How can a nanobody grip a mostly helical surface where charged, polar and greasy side chains sit side by side? This site on a YdhG-like domain-containing protein poses that problem, since covering a nonpolar group can also strip water from a polar neighbour that then needs a partner.

Target sequence: MNRFQPIGFQDLDDLFEFIPDEELQLVKVLRNLVYDCIPEVQEKLSYNVPFFRLKRNICFIWPGSVPWGGTFKGVQFGFIQGHLLSHDGYLETGKRKYVRTKIFKKPQEIEFDKMSALLFEALEIDQKT

Starting nanobody: QVQLQESGGGLVQAGGSLRLSCAASGNIFISQAMGWYRQAPGKERELVASITLFGRTVYADSVKGRFTISRDNAKNTVYLQMNSLKPEDTAVYYCAALDPAYSRRLEKLAEYVDYWGQGTQVTVSS

Folding the sequences together gives this model.
Amino acid sequence: MNRFQPIGFQDLDDLFEFIPDEELQLVKVLRNLVYDCIPEVQEKLSYNVPFFRLKRNICFIWPGSVPWGGTFKGVQFGFIQGHLLSHDGYLETGKRKYVRTKIFKKPQEIEFDKMSALLFEALEIDQKT
Amino acid sequence: QVQLQESGGGLVQAGGSLRLSCAASGNIFISQAMGWYRQAPGKERELVASITLFGRTVYADSVKGRFTISRDNAKNTVYLQMNSLKPEDTAVYYCAALDPAYSRRLEKLAEYVDYWGQGTQVTVSS
């Protein structure tokens, strides 16, 4: 048992049953966005949350109710190689060297044009050798 | 509770046109891919067209060039414009909301549809 995460999900349905409805709505909207931009992406749970990959991990969706030492309000969207993105401060860096994130609390906060541009850029980065 | 509501079906002569509408609840509309399926008597339900949140579309080969799927995000509504209708288009047409992972490849996987409409009959006479 990981002391930062004392839970274990077998699949996406377990995750969806665990998180509150407000987080579930955000997760589903963000999943819709990822598949619209990268229809061939492979989705898998890592750390009990959805990770999306092709050659490498590209992005993840972290509902705030899924703990990692603690919880937070909202749903975090993260870009694994976020340091390479042209996001002009839209994404948060925090203390992370590579990952860049944005926390959404309501679906209306999701700026589809900005997020889709970042996803296409992240796809290009993943496809480079 | 009705989460998807179709309208616009009816009887039309071959070569004619119909426009189907599907009103969806806002949380379904922005969280799911949307599509139209149809089922003719004695046949399996098949995908006709689907549309993602950003407007990527897929069409069955049998309707390409004749049918157009579109969405109006302000009205939470998806449309199917059906032109040059043929008797073989006769079917009950169902609005569907489905997991975006399956929306582009899944004629045989109608069981992955999360929400179905009630269906609207389209009858094309010769």

Every binding verdict here comes from a predicted interface, so structures and outcomes alike are computed rather than measured. Numbering runs sequentially along each chain, not by an antibody scheme. Residues belong to the binder unless marked as the target's.

Step 1. In CDR1, I30 grazes target Q25, and in CDR2, F54 rests against target L33, D36 and F112. Would the I30L/F54L variant outcompete the starting design?

Prediction: Yes, plausibly by a wide margin, and it becomes the current lead. L30 meets target V29 and makes a backbone hydrogen bond to target N32. L54 keeps target L33 and D36, and the backbones of L53 and L54 now bond to that aspartate. The loops may seat better, though neither edit can be credited alone.

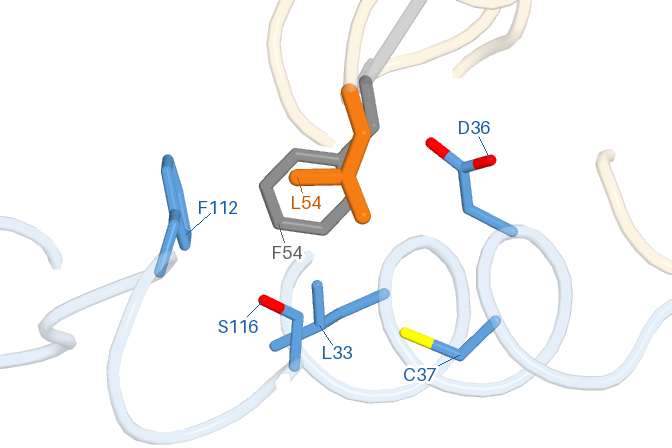
F54L beside target L33, D36 and F112, with the old side chain gray, the new one orange and target residues blue. In every panel, a dashed line is a polar contact in that particular model; the text goes by what most predictions agree on, which may be fewer bonds.

Step 2. Q32 in CDR1 makes a backbone hydrogen bond to target N32. R56 in CDR2 holds target D36 through a salt bridge and a bond to its backbone. Is Q32E/R56D harmful or helpful?

Prediction: Harmful, apparently, so the current lead stays. E32 keeps its backbone bond, but D56 puts negative charge near target D36, probably turning attraction into repulsion.

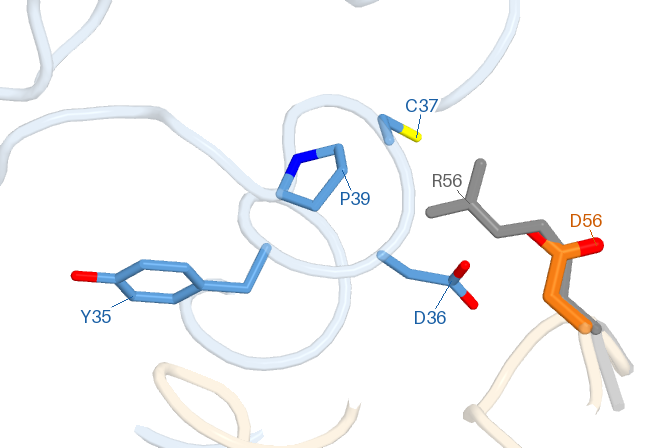
R56D with target Y35, D36 and C37.

Step 3. S31 in CDR1 touches target K28, while L54 lies against target L33 and D36. Is this binder improved by S31T/L54Y?

Prediction: It appears not; modelled binding worsens sharply. T31 keeps its contact, and Y54 adds hydrogen bonds to target S116 and the backbone of target F112, but L30 leaves target V29. The ring may shift the binder at a cost that extra bonds cannot repay.

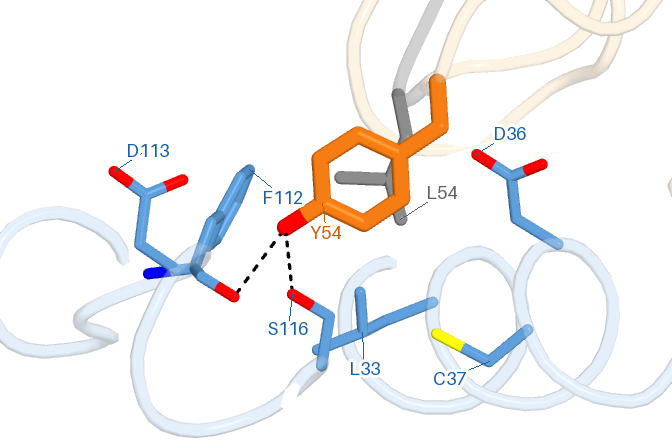
L54Y with target L33, D36, F112 and S116.

Step 4. L54 contacts target L33 and D36, and A101 in CDR3 sits against target Y35. Is L54K/A101I an improvement or a regression over the current lead?

Prediction: A large regression. The variant has no reliable modelled placement, so contacts cannot explain the loss. Charge at 54 and bulk at 101 are both possible causes.

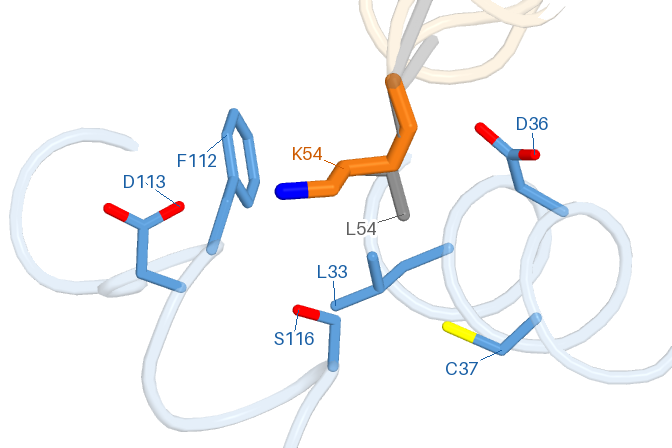
L54K overlaid on the earlier design's pose, near target L33, D36 and F112.

Step 5. Q32 bonds through its backbone to target N32. Would the Q32N variant outcompete the current lead?

Prediction: Yes, plausibly it would, and the edit is carried forward. The side chain is one methylene shorter and the backbone bond persists, so the contacts leave the gain unexplained.

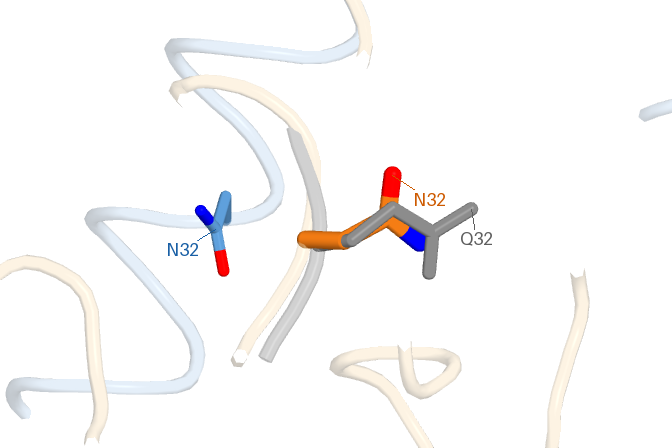
Q32N with target N32.

Step 6. L54 leans on target L33 and D36, and A101 on target Y35. Is L54F/A101R harmful or helpful?

Prediction: Very harmful, apparently. F54 also reaches target C37, F112 and S116, but L30 loses target V29 and F112, and R101 comes close to the positive target R31. Repulsion and displacement by the larger ring could both contribute.

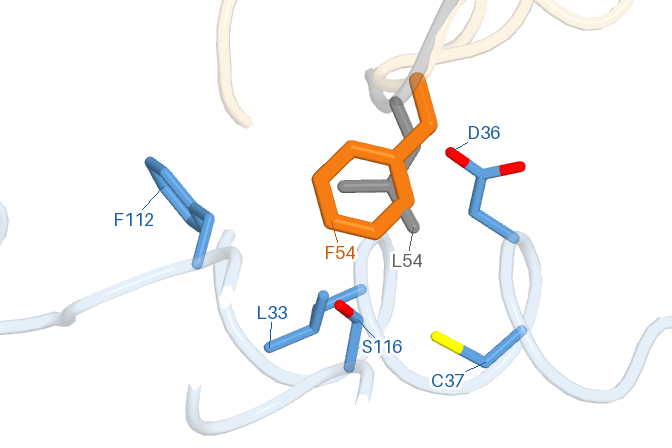
L54F with target L33, D36, C37, F112 and S116.

Step 7. S31 adjoins target K28, and L54 touches target L33 and D36. Is this binder improved by S31D/L54F?

Prediction: It appears not; expected binding falls steeply. An acid near a lysine looks attractive on paper, but no trustworthy complex emerges to show what either edit does.

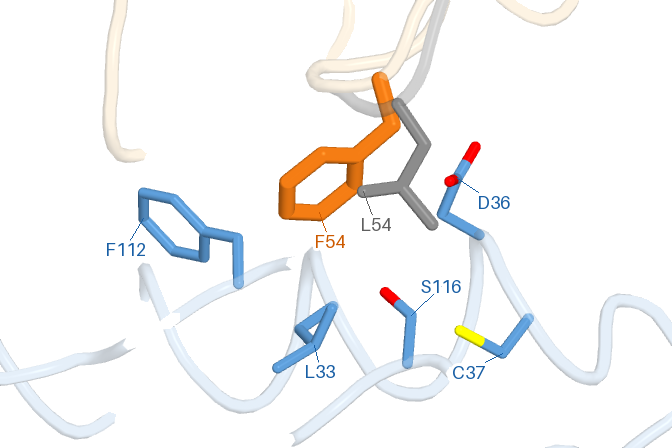
L54F with target L33, D36 and F112.

Step 8. L30 nestles against target V29 and F112, while R104 in CDR3 lies along target loop residues P39 and E40. Is L30P/R104K an improvement or a regression?

Prediction: A large regression. P30 keeps target V29 but loses target F112. K104 moves to target Y35 and V41, bonding to the latter's backbone. Reduced nonpolar contact, a rearranged CDR3 or both may be responsible.

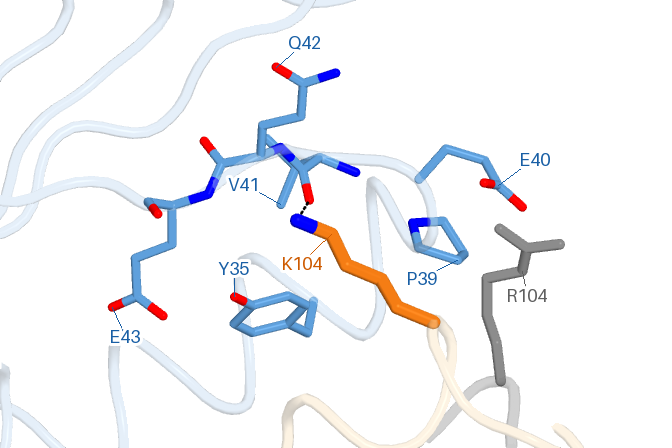
R104K near target Y35, P39, E40 and V41, with the old binder overlaid on the new pose.

Step 9. G55 in CDR2 only brushes target D36. Would the G55Q variant outcompete the current lead?

Prediction: Plausibly not; they look evenly matched, and glycine stays. Q55 finds no lasting partner on the target, and L53 slips off target N32 without evident cost. The added side chain probably faces solvent.

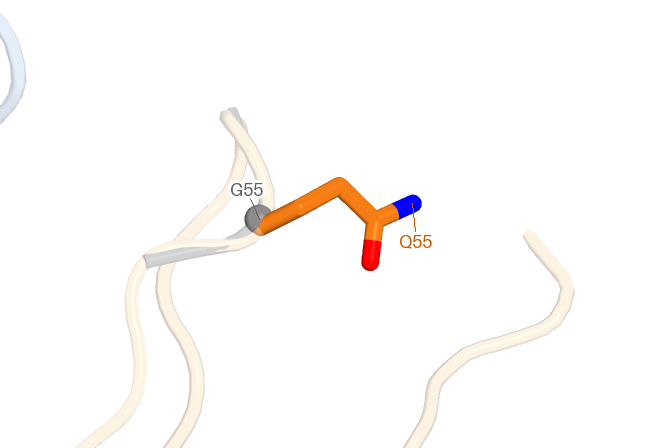
G55Q, with no target residue near enough to draw.

Step 10. L54 covers target L33 and D36, and R56 pairs with the same aspartate. Is L54I/R56K harmful or helpful?

Prediction: Harmful, apparently. I54 keeps target D36 but trades target L33 for target F120, while K56 merely skims target D36 and C37. Both edits are conservative, which suggests that leucine's shape or arginine's guanidinium group matters beyond greasiness or charge.

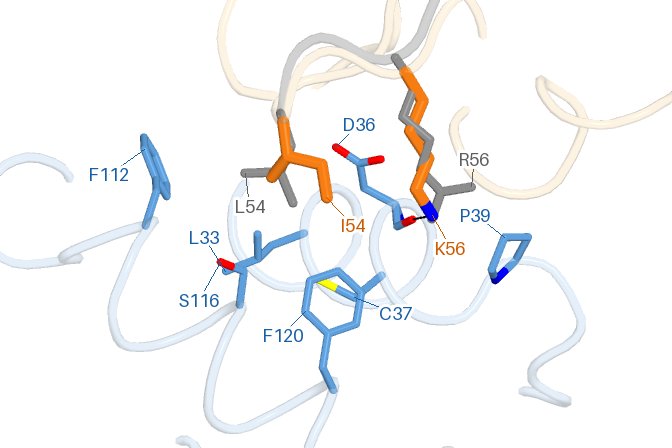
L54I/R56K with target L33, D36, C37 and F120.

Step 11. T52 in CDR2 hydrogen bonds to target D36, and A101 touches target Y35. Is this binder improved by T52D/A101P?

Prediction: It appears not; computed binding is much worse. P101 still meets target Y35, but D52 sets acid against acid. R56 loses its salt bridge, and L54 loses its backbone bond and target L33. Repulsion probably unsettles the network around target D36.

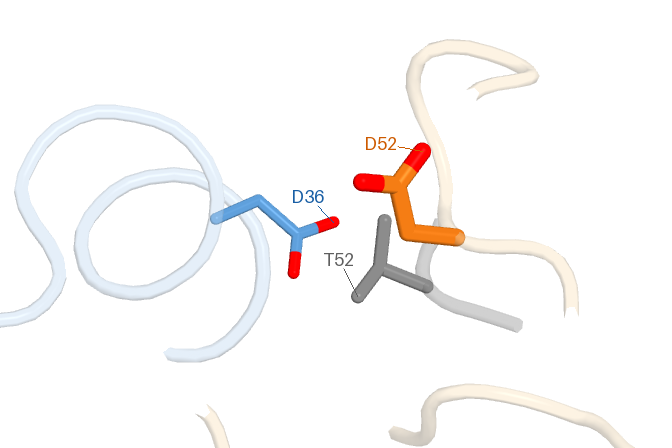
T52D with target D36.

Step 12. S31 sits against target K28, and A101 against target Y35. Is S31D/A101I an improvement or a regression?

Prediction: A large regression. Both new residues keep those partners, and D99 gains a salt bridge to target R31, yet L30 lifts away from target V29 and F112. The lost nonpolar contact may outweigh the new ion pair.

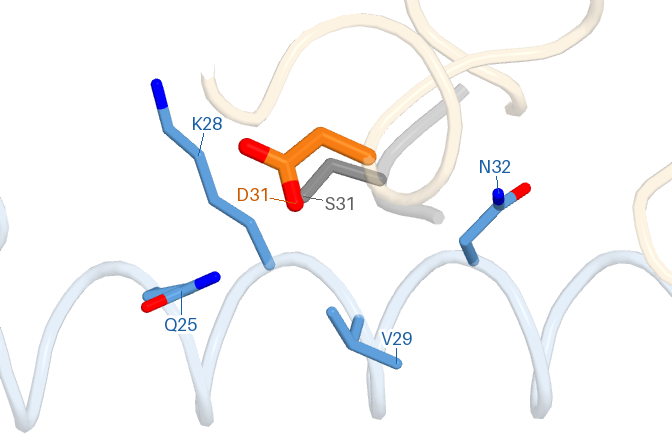
S31D with target Q25, K28, V29 and N32.

Step 13. T52 both touches and hydrogen bonds to target D36. Would the T52I variant outcompete the current lead?

Prediction: No, plausibly it would lose heavily. I52 still touches target D36 but has no hydroxyl to offer it, and L53 loses target N32 and L33. New polar contacts elsewhere do not compensate. This single edit suggests that the aspartate needs a hydrogen bond donor here.

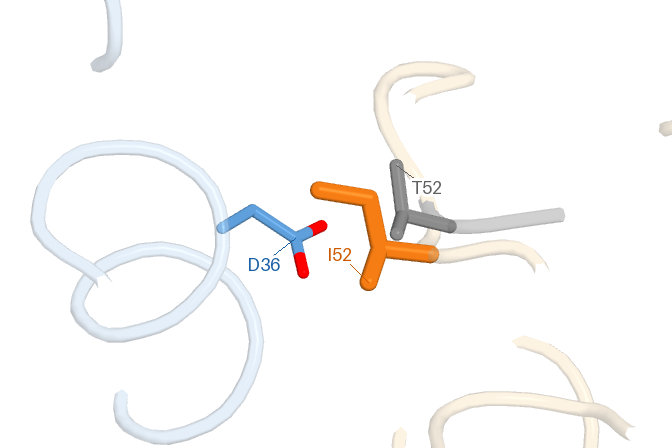
T52I with target D36.

Step 14. R56 forms a salt bridge with target D36, and A101 abuts target Y35. Is R56P/A101D harmful or helpful?

Prediction: Very harmful, apparently. The modelled pose is too uncertain to read. Proline cannot supply the salt bridge, and aspartate may sit poorly against an aromatic ring, but both explanations are conjecture.

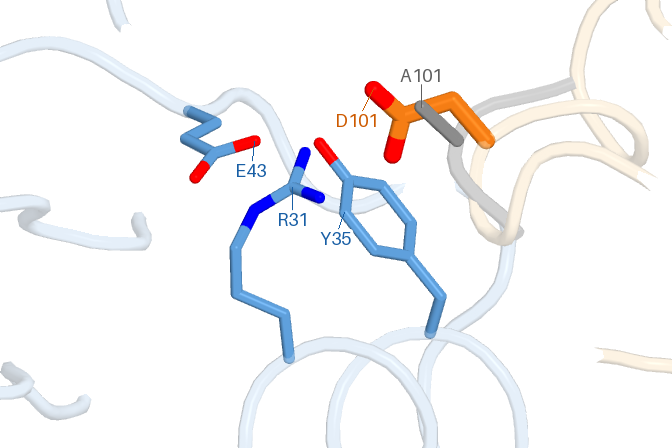
A101D overlaid on the earlier design's pose, near target R31, Y35 and E43.

Step 15. T52 bonds to target D36, whereas S103 in CDR3 has no consistent target contact. Is this binder improved by T52E/S103V?

Prediction: It appears not; modelled binding worsens. V103 finds no partner either. E52 brings like charge near target D36, and both L53 and R56 lose their bonds to it. As in step 11, an acid at 52 seems to disrupt its neighbours.

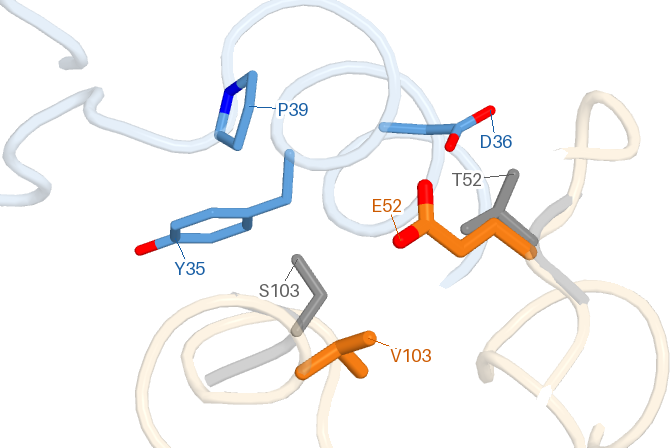
T52E/S103V with target Y35, D36 and P39.

Step 16. S31 touches target K28, and S103 remains unengaged. Is S31T/S103Y an improvement or a regression?

Prediction: An improvement, and it becomes the current lead. T31 extends to target V29, while Y103 hydrogen bonds to target N32 and lies against target Y35 and D36. Binder N32 loses its backbone bond and L53 some packing. Threonine's extra methyl and tyrosine's long, hydroxyl-tipped ring likely more than repay this, though their shares are unknown. T31's presence here also points to L54Y as the likelier problem in step 3.

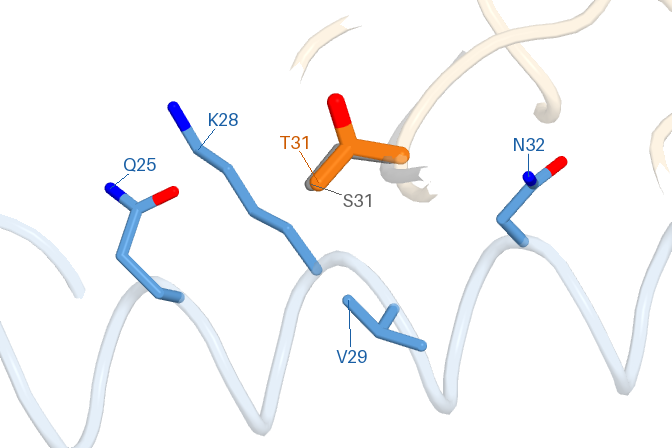
S31T with target Q25, K28, V29 and N32.

Step 17. L30 contacts target V29 and F112 and bonds through its backbone to target N32, which binder N32 now only grazes. Would the L30V/N32G variant outcompete the current lead?

Prediction: No, plausibly it would lose by far. There is no dependable pose to explain why. Valine's shorter reach or glycine's flexibility might loosen CDR1.

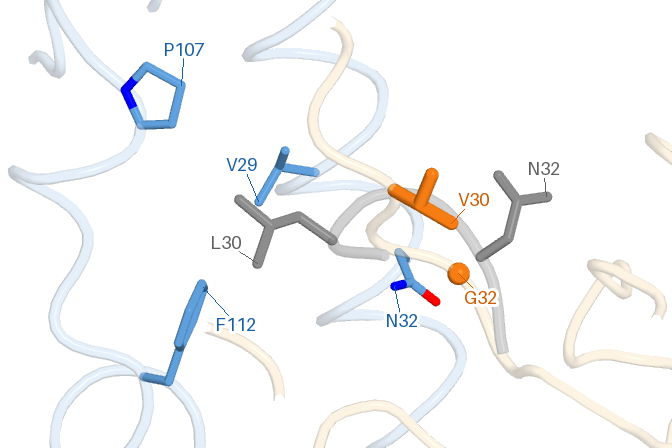
L30V/N32G overlaid on the earlier design's pose, near target V29, N32 and F112.

Step 18. A101 now lightly touches target R31 and Y35, and R104 rests on target P39 and E40. Is A101L/R104N harmful or helpful?

Prediction: Very harmful, apparently. L101 presses against target Y35, N104 keeps only target P39, and L54 loses a contact with target S116. Crowding at 101 or lost reach at 104 could account for it.

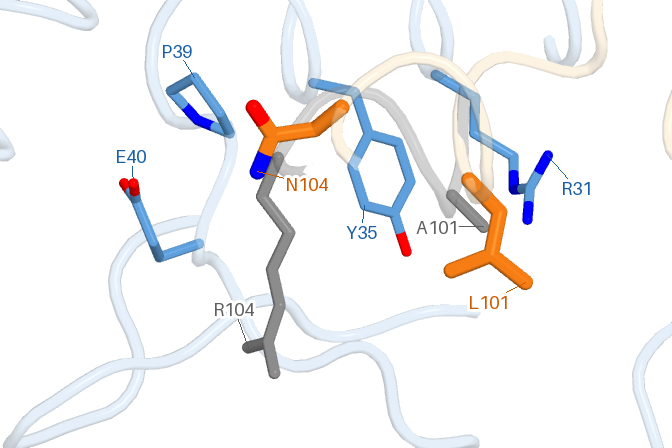
A101L/R104N with target R31, Y35, P39 and E40.

The best design overall comes from step 16. It carries I30L/S31T/Q32N/F54L/S103Y, has a confidently modelled interface, and is predicted to bind far better than the start.

Final sequence: QVQLQESGGGLVQAGGSLRLSCAASGNIFLTNAMGWYRQAPGKERELVASITLLGRTVYADSVKGRFTISRDNAKNTVYLQMNSLKPEDTAVYYCAALDPAYYRRLEKLAEYVDYWGQGTQVTVSS

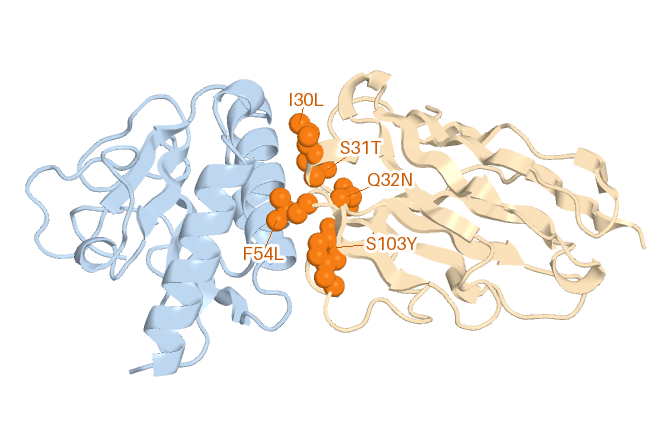
The final complex, with the target pale blue, the binder pale orange and side chains that differ from the start as orange spheres.

The predictions favor a binder that surrounds target D36 with a small hydroxyl side chain at 52, arginine at 56 and backbone hydrogen bonds from 53 and 54. Leucines at 30 and 54 cover the nonpolar patch of target V29, L33 and F112. Threonine at 31 meets target K28 and V29, and asparagine is preferred to glutamine at 32. In CDR3, proline at 100 and tyrosine at 103 engage target N32 and Y35, while arginine at 104 reaches target P39 and E40.

The predictions disfavor acids at 52 or 56 and loss of the hydroxyl at 52. On the evidence of paired edits only, they also discourage aromatic rings or lysine at 54, shorter side chains at 30 or 104, aspartate at 31 and anything larger than alanine at 101.